Student: How does a binder grip a surface crowded with both positive and negative charges, with only a small patch of alanine and proline to cover? That is the problem at this site on the molybdopterin synthase subunit MoaD from an unclassified Nocardiopsis.

The target sequence is: MRVTVHLTSVLRVDAEGATHVPLEVEDGTELRGVLDALAARHPGLDRRIRDEQGALRRYVNVFVDQDECRSVGGLEAPVHDGSDVRLLPSVAGG

The starting nanobody is: EVQLVESGGGLVQAGGSLRLSCAASGSISEKSIRRWYRQAPGKQRELVASIYYNGRTYYVDSVKGRFTISRDNAENTLYLQMNSLKPEDTAVYYCWDLNVGPIVIRYWGQGTQVTVSS

Here is the predicted structure of the unmutated complex.
Amino acid sequence: MRVTVHLTSVLRVDAEGATHVPLEVEDGTELRGVLDALAARHPGLDRRIRDEQGALRRYVNVFVDQDECRSVGGLEAPVHDGSDVRLLPSVAGG
Amino acid sequence: EVQLVESGGGLVQAGGSLRLSCAASGSISEKSIRRWYRQAPGKQRELVASIYYNGRTYYVDSVKGRFTISRDNAENTLYLQMNSLKPEDTAVYYCWDLNVGPIVIRYWGQGTQVTVSS
Repeated sequence: MRVTVHLTSVLRVDAEGATHVPLEVEDGTELRGVLDALAARHPGLDRRIRDEQGALRRYVNVFVDQDECRSVGGLEAPVHDGSDVRLLPSVAGG
Repeated sequence: EVQLVESGGGLVQAGGSLRLSCAASGSISEKSIRRWYRQAPGKQRELVASIYYNGRTYYVDSVKGRFTISRDNAENTLYLQMNSLKPEDTAVYYCWDLNVGPIVIRYWGQGTQVTVSS
């Protein structure tokens, strides 16, 4: 299944300037698996999103389509073919 | 398809050492990420260590300085050297591989038991 990860400007510096990353993953892959595939493409980006234990950093919001992931299972949130995953760091005045 | 088989687990006294191995059957992609996870009874599976294709490694804080992840590309084998073992390291240890081909696929091993007695 195809999933597209969308990056805000602050994250693009760790993704070689990419605004989005198209990924092909197995059917039934959850959000954790999508982020693992992203980490394979951009290892430096993963550290911005997840800590050393692999948990989402509390200041990072991830949307699977219209749902903020913590409301639908966090890293276990379901993802489907054609989903858009948006990475939104919530740092306001950094 | 990739199959992962762990070995090297067992019973060891606190302060001891074990070396876990994970043999891969099939082709491992050059841009893979390989990891060790563990699951203690009644707990969720947790990441222990990662090694990226570029040689970078990451460890959970509780094992830093005691555990070392490494790989042998010629033998398609992943290792976890575990030193200064503690009872809280008792868990089933799982080998994990992210295969980066046209489709990105995650593979899990069957697990190997590590038991650390005081």

Tutor: Charges need suitable partners, and the nonpolar patch needs side chains that fit it. All structures and effects on binding here are model predictions, with no experiment behind them. Numbering runs sequentially along each chain and follows no antibody scheme.

Student: The first candidate is Y52H/R106L. In the binder, Y52 of CDR2 hydrogen-bonds to the target's D46, while R106 of CDR3 forms a salt bridge with the target's E30 and rests against G33.

Tutor: Predicted binding is sharply reduced, and the model cannot place the nanobody reliably. Histidine has a shorter reach than tyrosine and leucine has no charge, so either change could be responsible.

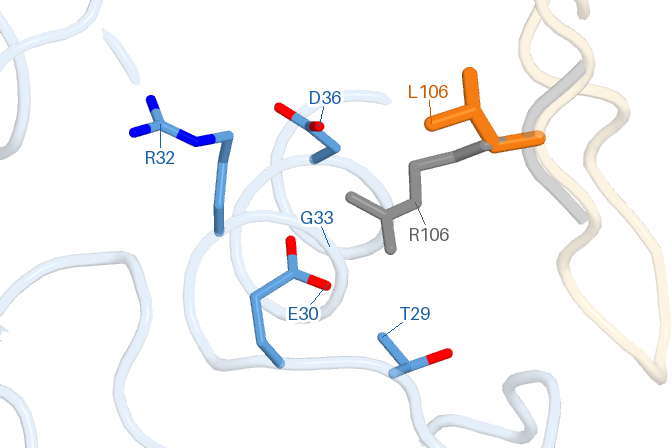
R106L is shown near the target's E30 and G33, with the old side chain gray, the new one orange and target residues blue. These views use one predicted model apiece and draw its polar contacts as dashes; the discussion ignores those that don't recur across predictions.

Student: What about I33F? The binder's I33, in CDR1, lies against the target's A39 and A40.

Tutor: It ranks far lower, with no dependable binding arrangement. Alanines on a helix offer a shallow surface, and a rigid aromatic ring may be too bulky to fit there.

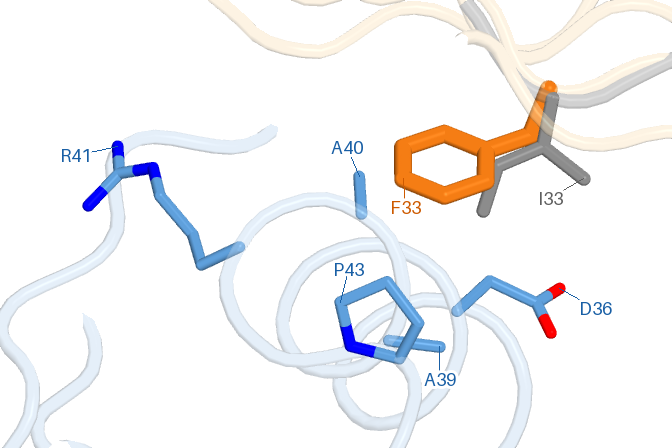
I33F is shown with the target's D36, A39 and A40.

Student: I105V/R106I changes two neighbors in CDR3. I105 touches the target's E26, and R106 pairs with E30.

Tutor: This candidate is much less likely to bind, by the model. Valine trims one contact surface and isoleucine removes a charge, but their effects cannot be separated.

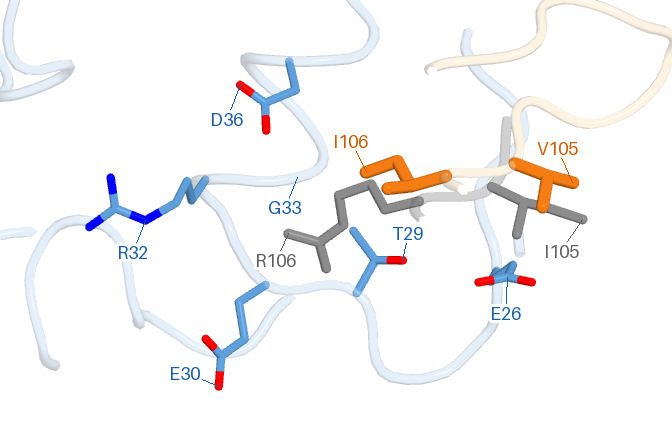
I105V/R106I is shown with the target's E26, E30 and G33.

Student: R35K keeps a positive charge in CDR1. The binder's R35 makes a salt bridge with the target's D36 and sits near the like charge of R50.

Tutor: The change is predicted to be very harmful, leaving the complex uncertain. Charge alone seems insufficient. Arginine reaches farther than lysine, and its flat tip can offer a carboxylate two hydrogen bonds at once.

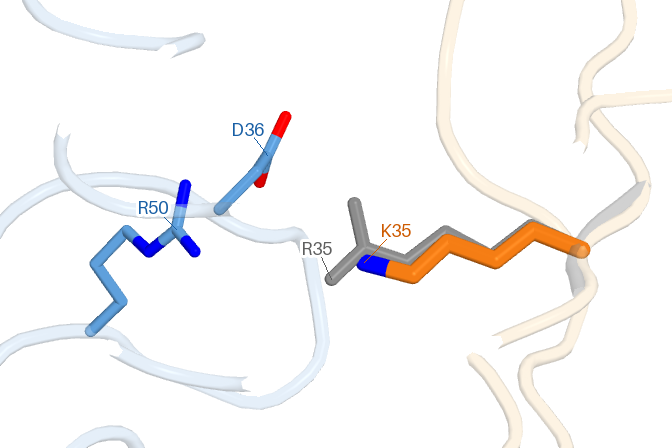
R35K is shown with the target's D36 and R50.

Student: How does Y58F/I105P fare? Y58 in CDR2 lies against the target's R47 and hydrogen-bonds to it, and I105 touches E26.

Tutor: Predicted binding is greatly reduced, and no trustworthy placement emerges. Phenylalanine lacks the hydroxyl, while proline constrains the CDR3 backbone. Either could matter.

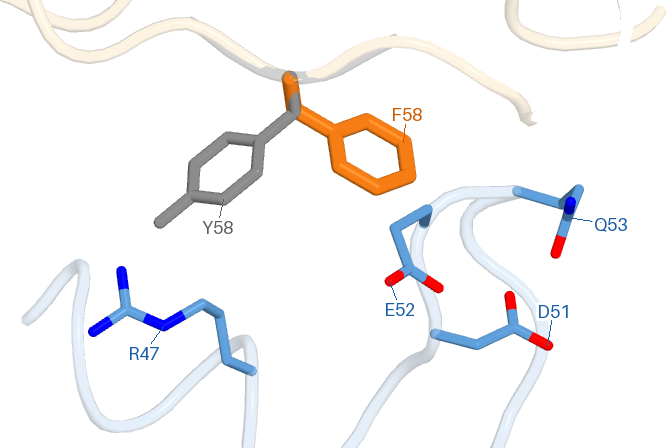
Y58F is shown with the target's R47, D51, E52 and Q53.

Student: Consider Y52I/I103T. Y52 has its hydrogen bond to D46, and I103 in CDR3 covers the target's E24, V25 and E26.

Tutor: The pair ranks far lower. One change removes a hydrogen-bonding group and the other makes a nonpolar contact smaller and more polar. This candidate alone cannot apportion the loss.

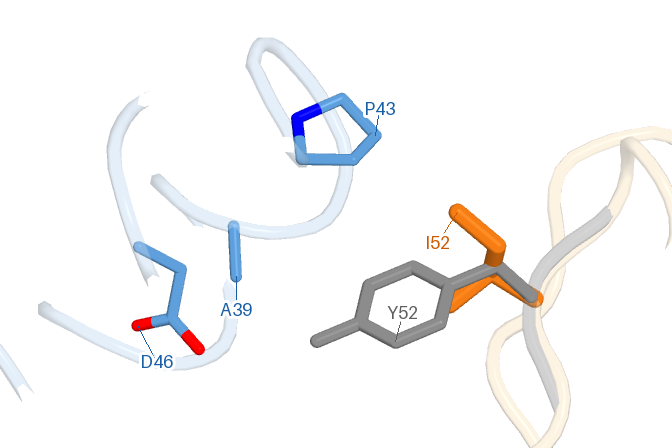
Y52I is shown with the target's A39, P43 and D46.

Student: R106E reverses the charge of the binder residue that pairs with E30. What happens?

Tutor: By the model, binding becomes far less likely, and the nanobody's position is unresolved. Glutamate would face an acidic stretch of the target, so repulsion is a plausible cause.

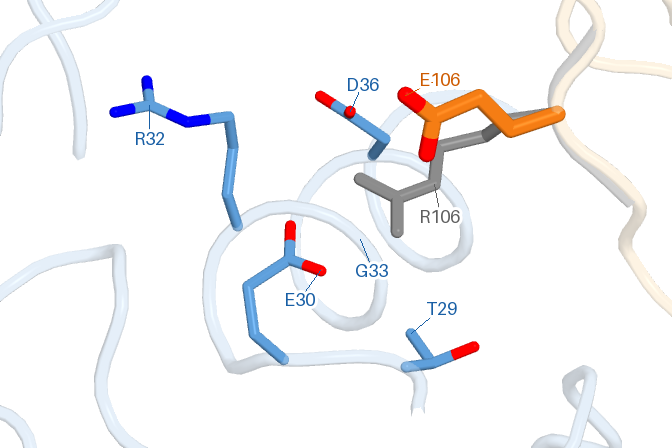
R106E is shown with the target's E30, R32, G33 and D36.

Student: And Y52I by itself, replacing the tyrosine that bonds to D46?

Tutor: It is predicted to be very harmful even alone. That suffices to explain the earlier pair and leaves I103T unjudged. Neither isoleucine nor histidine reproduces tyrosine's long ring and hydroxyl, which may be what reaching D46 takes.

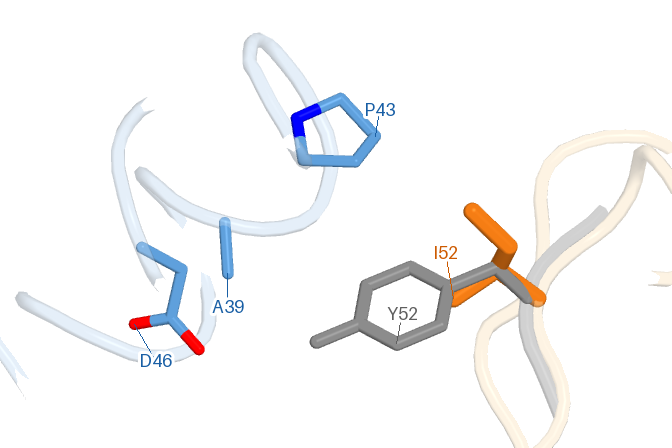
The single change Y52I is shown beside the target's A39, P43 and D46.

Student: Next is Y58R/P102K. Y58 contacts the target's R47, while P102 in CDR3 only grazes E24.

Tutor: Predicted binding is improved, so both changes are carried forward in the best design so far. The binder's R58 forms a salt bridge with D46, hydrogen-bonds to the backbone of R50 and lies against R47 and E52, although it comes near the positive R57. K102 still makes little contact with E24. The new contacts suggest R58 is the main contributor, but neither change is tested alone.

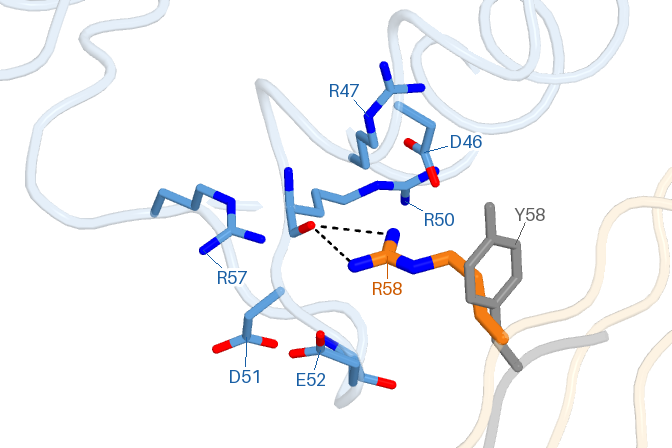
Y58R is shown with the target's D46, R47, R50, E52 and R57.

Student: On that design, what does L98Y do? The binder's L98, in CDR3, sits against the target's D36.

Tutor: It ranks far lower, and the model finds no convincing complex. Leucine lies close to the target's helix, where there is probably too little room for tyrosine.

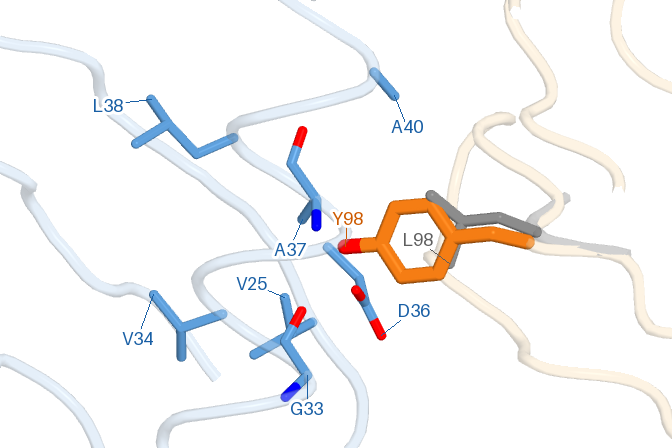
L98Y is shown with the target's G33, D36, A37 and A40.

Student: Y53L/R106W alters two loops. Y53 in CDR2 rests on the target's P43, and R106 still pairs with E30.

Tutor: Predicted binding is strongly reduced. Aromatic rings often stack well on proline, which leucine cannot mimic, and tryptophan puts uncharged bulk in arginine's place. Neither can be singled out.

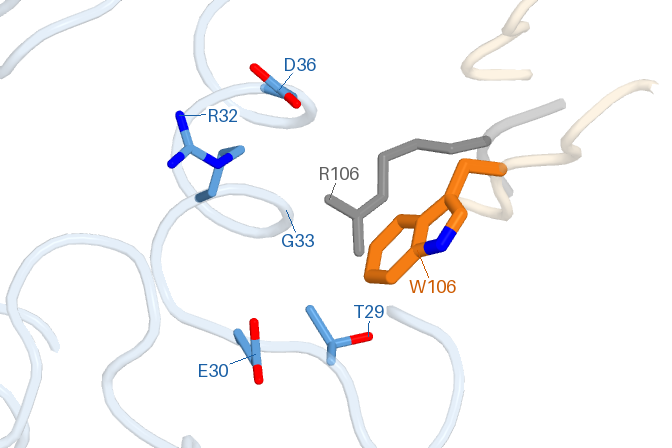
R106W is shown with the target's E30, R32, G33 and D36.

Student: What if Y53D alone replaces that ring on P43?

Tutor: The candidate is much less likely to bind, by the model, and has no reliable orientation. A short, charged side chain covers proline poorly and is costly to shield from water. Both substitutions at this position fit a preference for the ring.

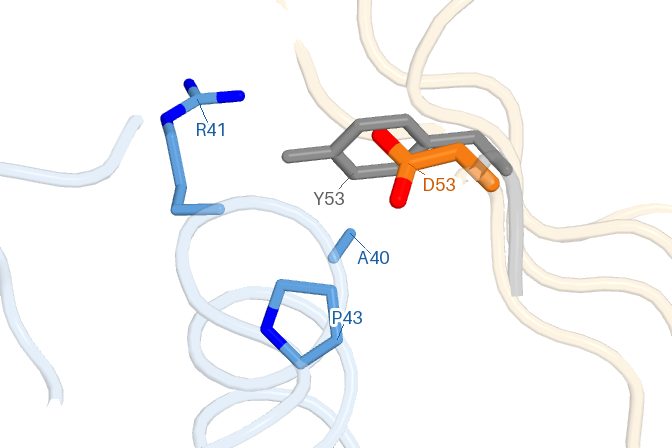
Y53D is shown with the target's A40, R41 and P43.

Student: I33L moves a methyl branch on the binder residue touching A39 and A40. How does it rank?

Tutor: Far higher, and it joins the best design so far. L33 touches only A40, while the binder's Y52 now also presses against D46. In CDR3, I103 loses E26, and R106 gives up E30 and G33 for a backbone hydrogen bond to E26.

These contacts do not readily explain so large a gain. Leucine branches farther from the backbone than isoleucine and is less bulky than phenylalanine, so it may let the whole interface settle better. The E30 salt bridge appears dispensable in this arrangement.

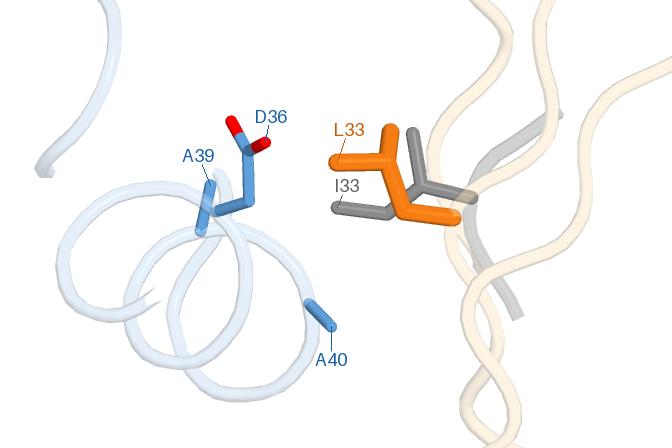
I33L is shown with the target's D36, A39 and A40.

Student: Now take L98D/I103V. The binder's L98 touches D36 and A37 at this stage, and I103 touches E24 and V25.

Tutor: Together they are predicted to be very harmful, and the placement becomes uncertain. Aspartate would put a negative charge beside D36, and valine offers less contact surface. Repulsion is a likely suspect, though not an isolated one.

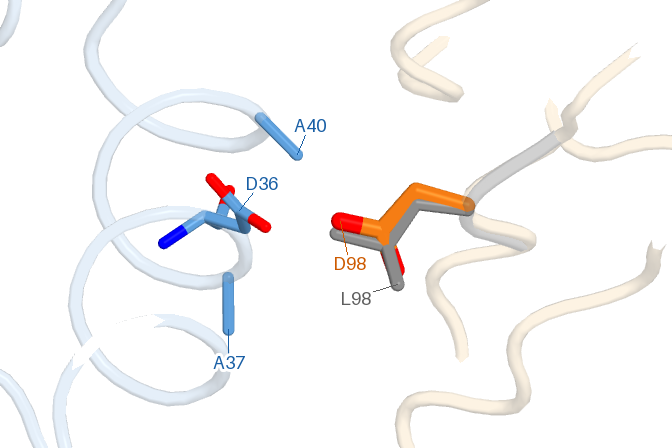
L98D is shown with the target's D36, A37 and A40.

Student: What about R56M? The binder's R56, in CDR2, sits near the target's R47, another positive charge.

Tutor: Predicted binding is improved, and this becomes the best design so far. M56 lies against the target's P43. The benefit probably comes from removing a repulsion while adding nonpolar contact with a flexible side chain.

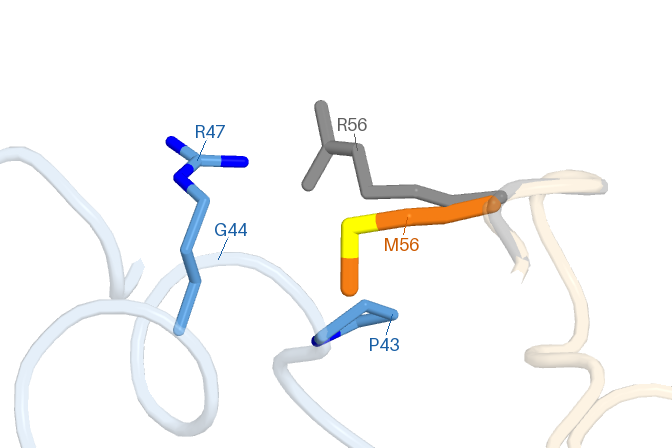
R56M is shown with the target's P43, G44 and R47.

Student: And L33P, at the leucine that rests on A40?

Tutor: It ranks far lower, with no well-defined complex, so leucine stays. Proline has less reach and no backbone NH, and it may distort this part of the nanobody. Nonpolar character is apparently not enough here without the right shape.

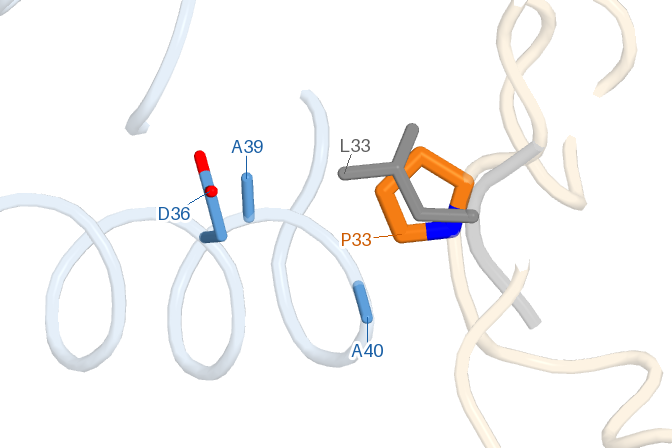
L33P is shown with the target's D36, A39 and A40.

Student: Which design is best overall?

Tutor: The one carrying I33L/R56M/Y58R/P102K. It ranks far higher than the start, and the model is confident of its interface.

Its sequence is: EVQLVESGGGLVQAGGSLRLSCAASGSISEKSLRRWYRQAPGKQRELVASIYYNGMTRYVDSVKGRFTISRDNAENTLYLQMNSLKPEDTAVYYCWDLNVGKIVIRYWGQGTQVTVSS

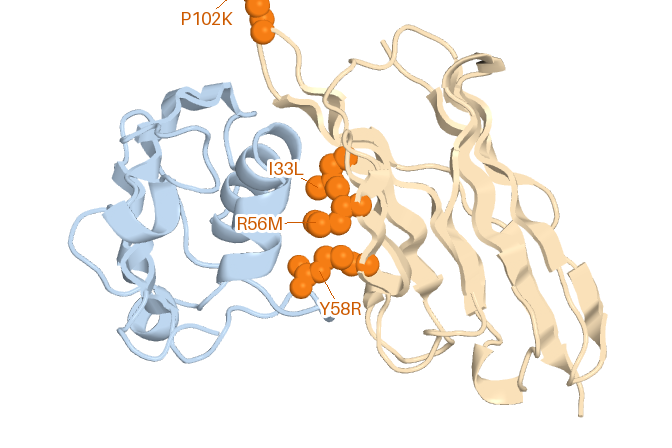
The final complex is shown with the target pale blue, the binder pale orange and the side chains that differ from the start as orange spheres.

Student: So what does this target want from a binder?

Tutor: The predictions favor well-fitted nonpolar cover for its helical patch. The binder's L33 sits on A40 and L98 on D36 and A37, while Y53 and M56 lie against P43. Around them, long polar side chains reach the target's aspartates: R35 pairs with D36, and Y52 and R58 both engage D46.

At the edges, the binder's I103, V104 and I105 follow the target from E24 to E26, with backbone hydrogen bonds from V104 and R106. The framework adds V60 against Q53 and a salt bridge from K64 to E52, though no candidate tests those two.

The predictions disfavor aromatic bulk at binder positions 33 and 98, proline at 33, lysine at 35, and giving up the tyrosines at 52 and 53. They also argue against acidic residues at 53 or 106, and possibly 98, and they prefer neutral methionine at 56 to an arginine facing the target's R47.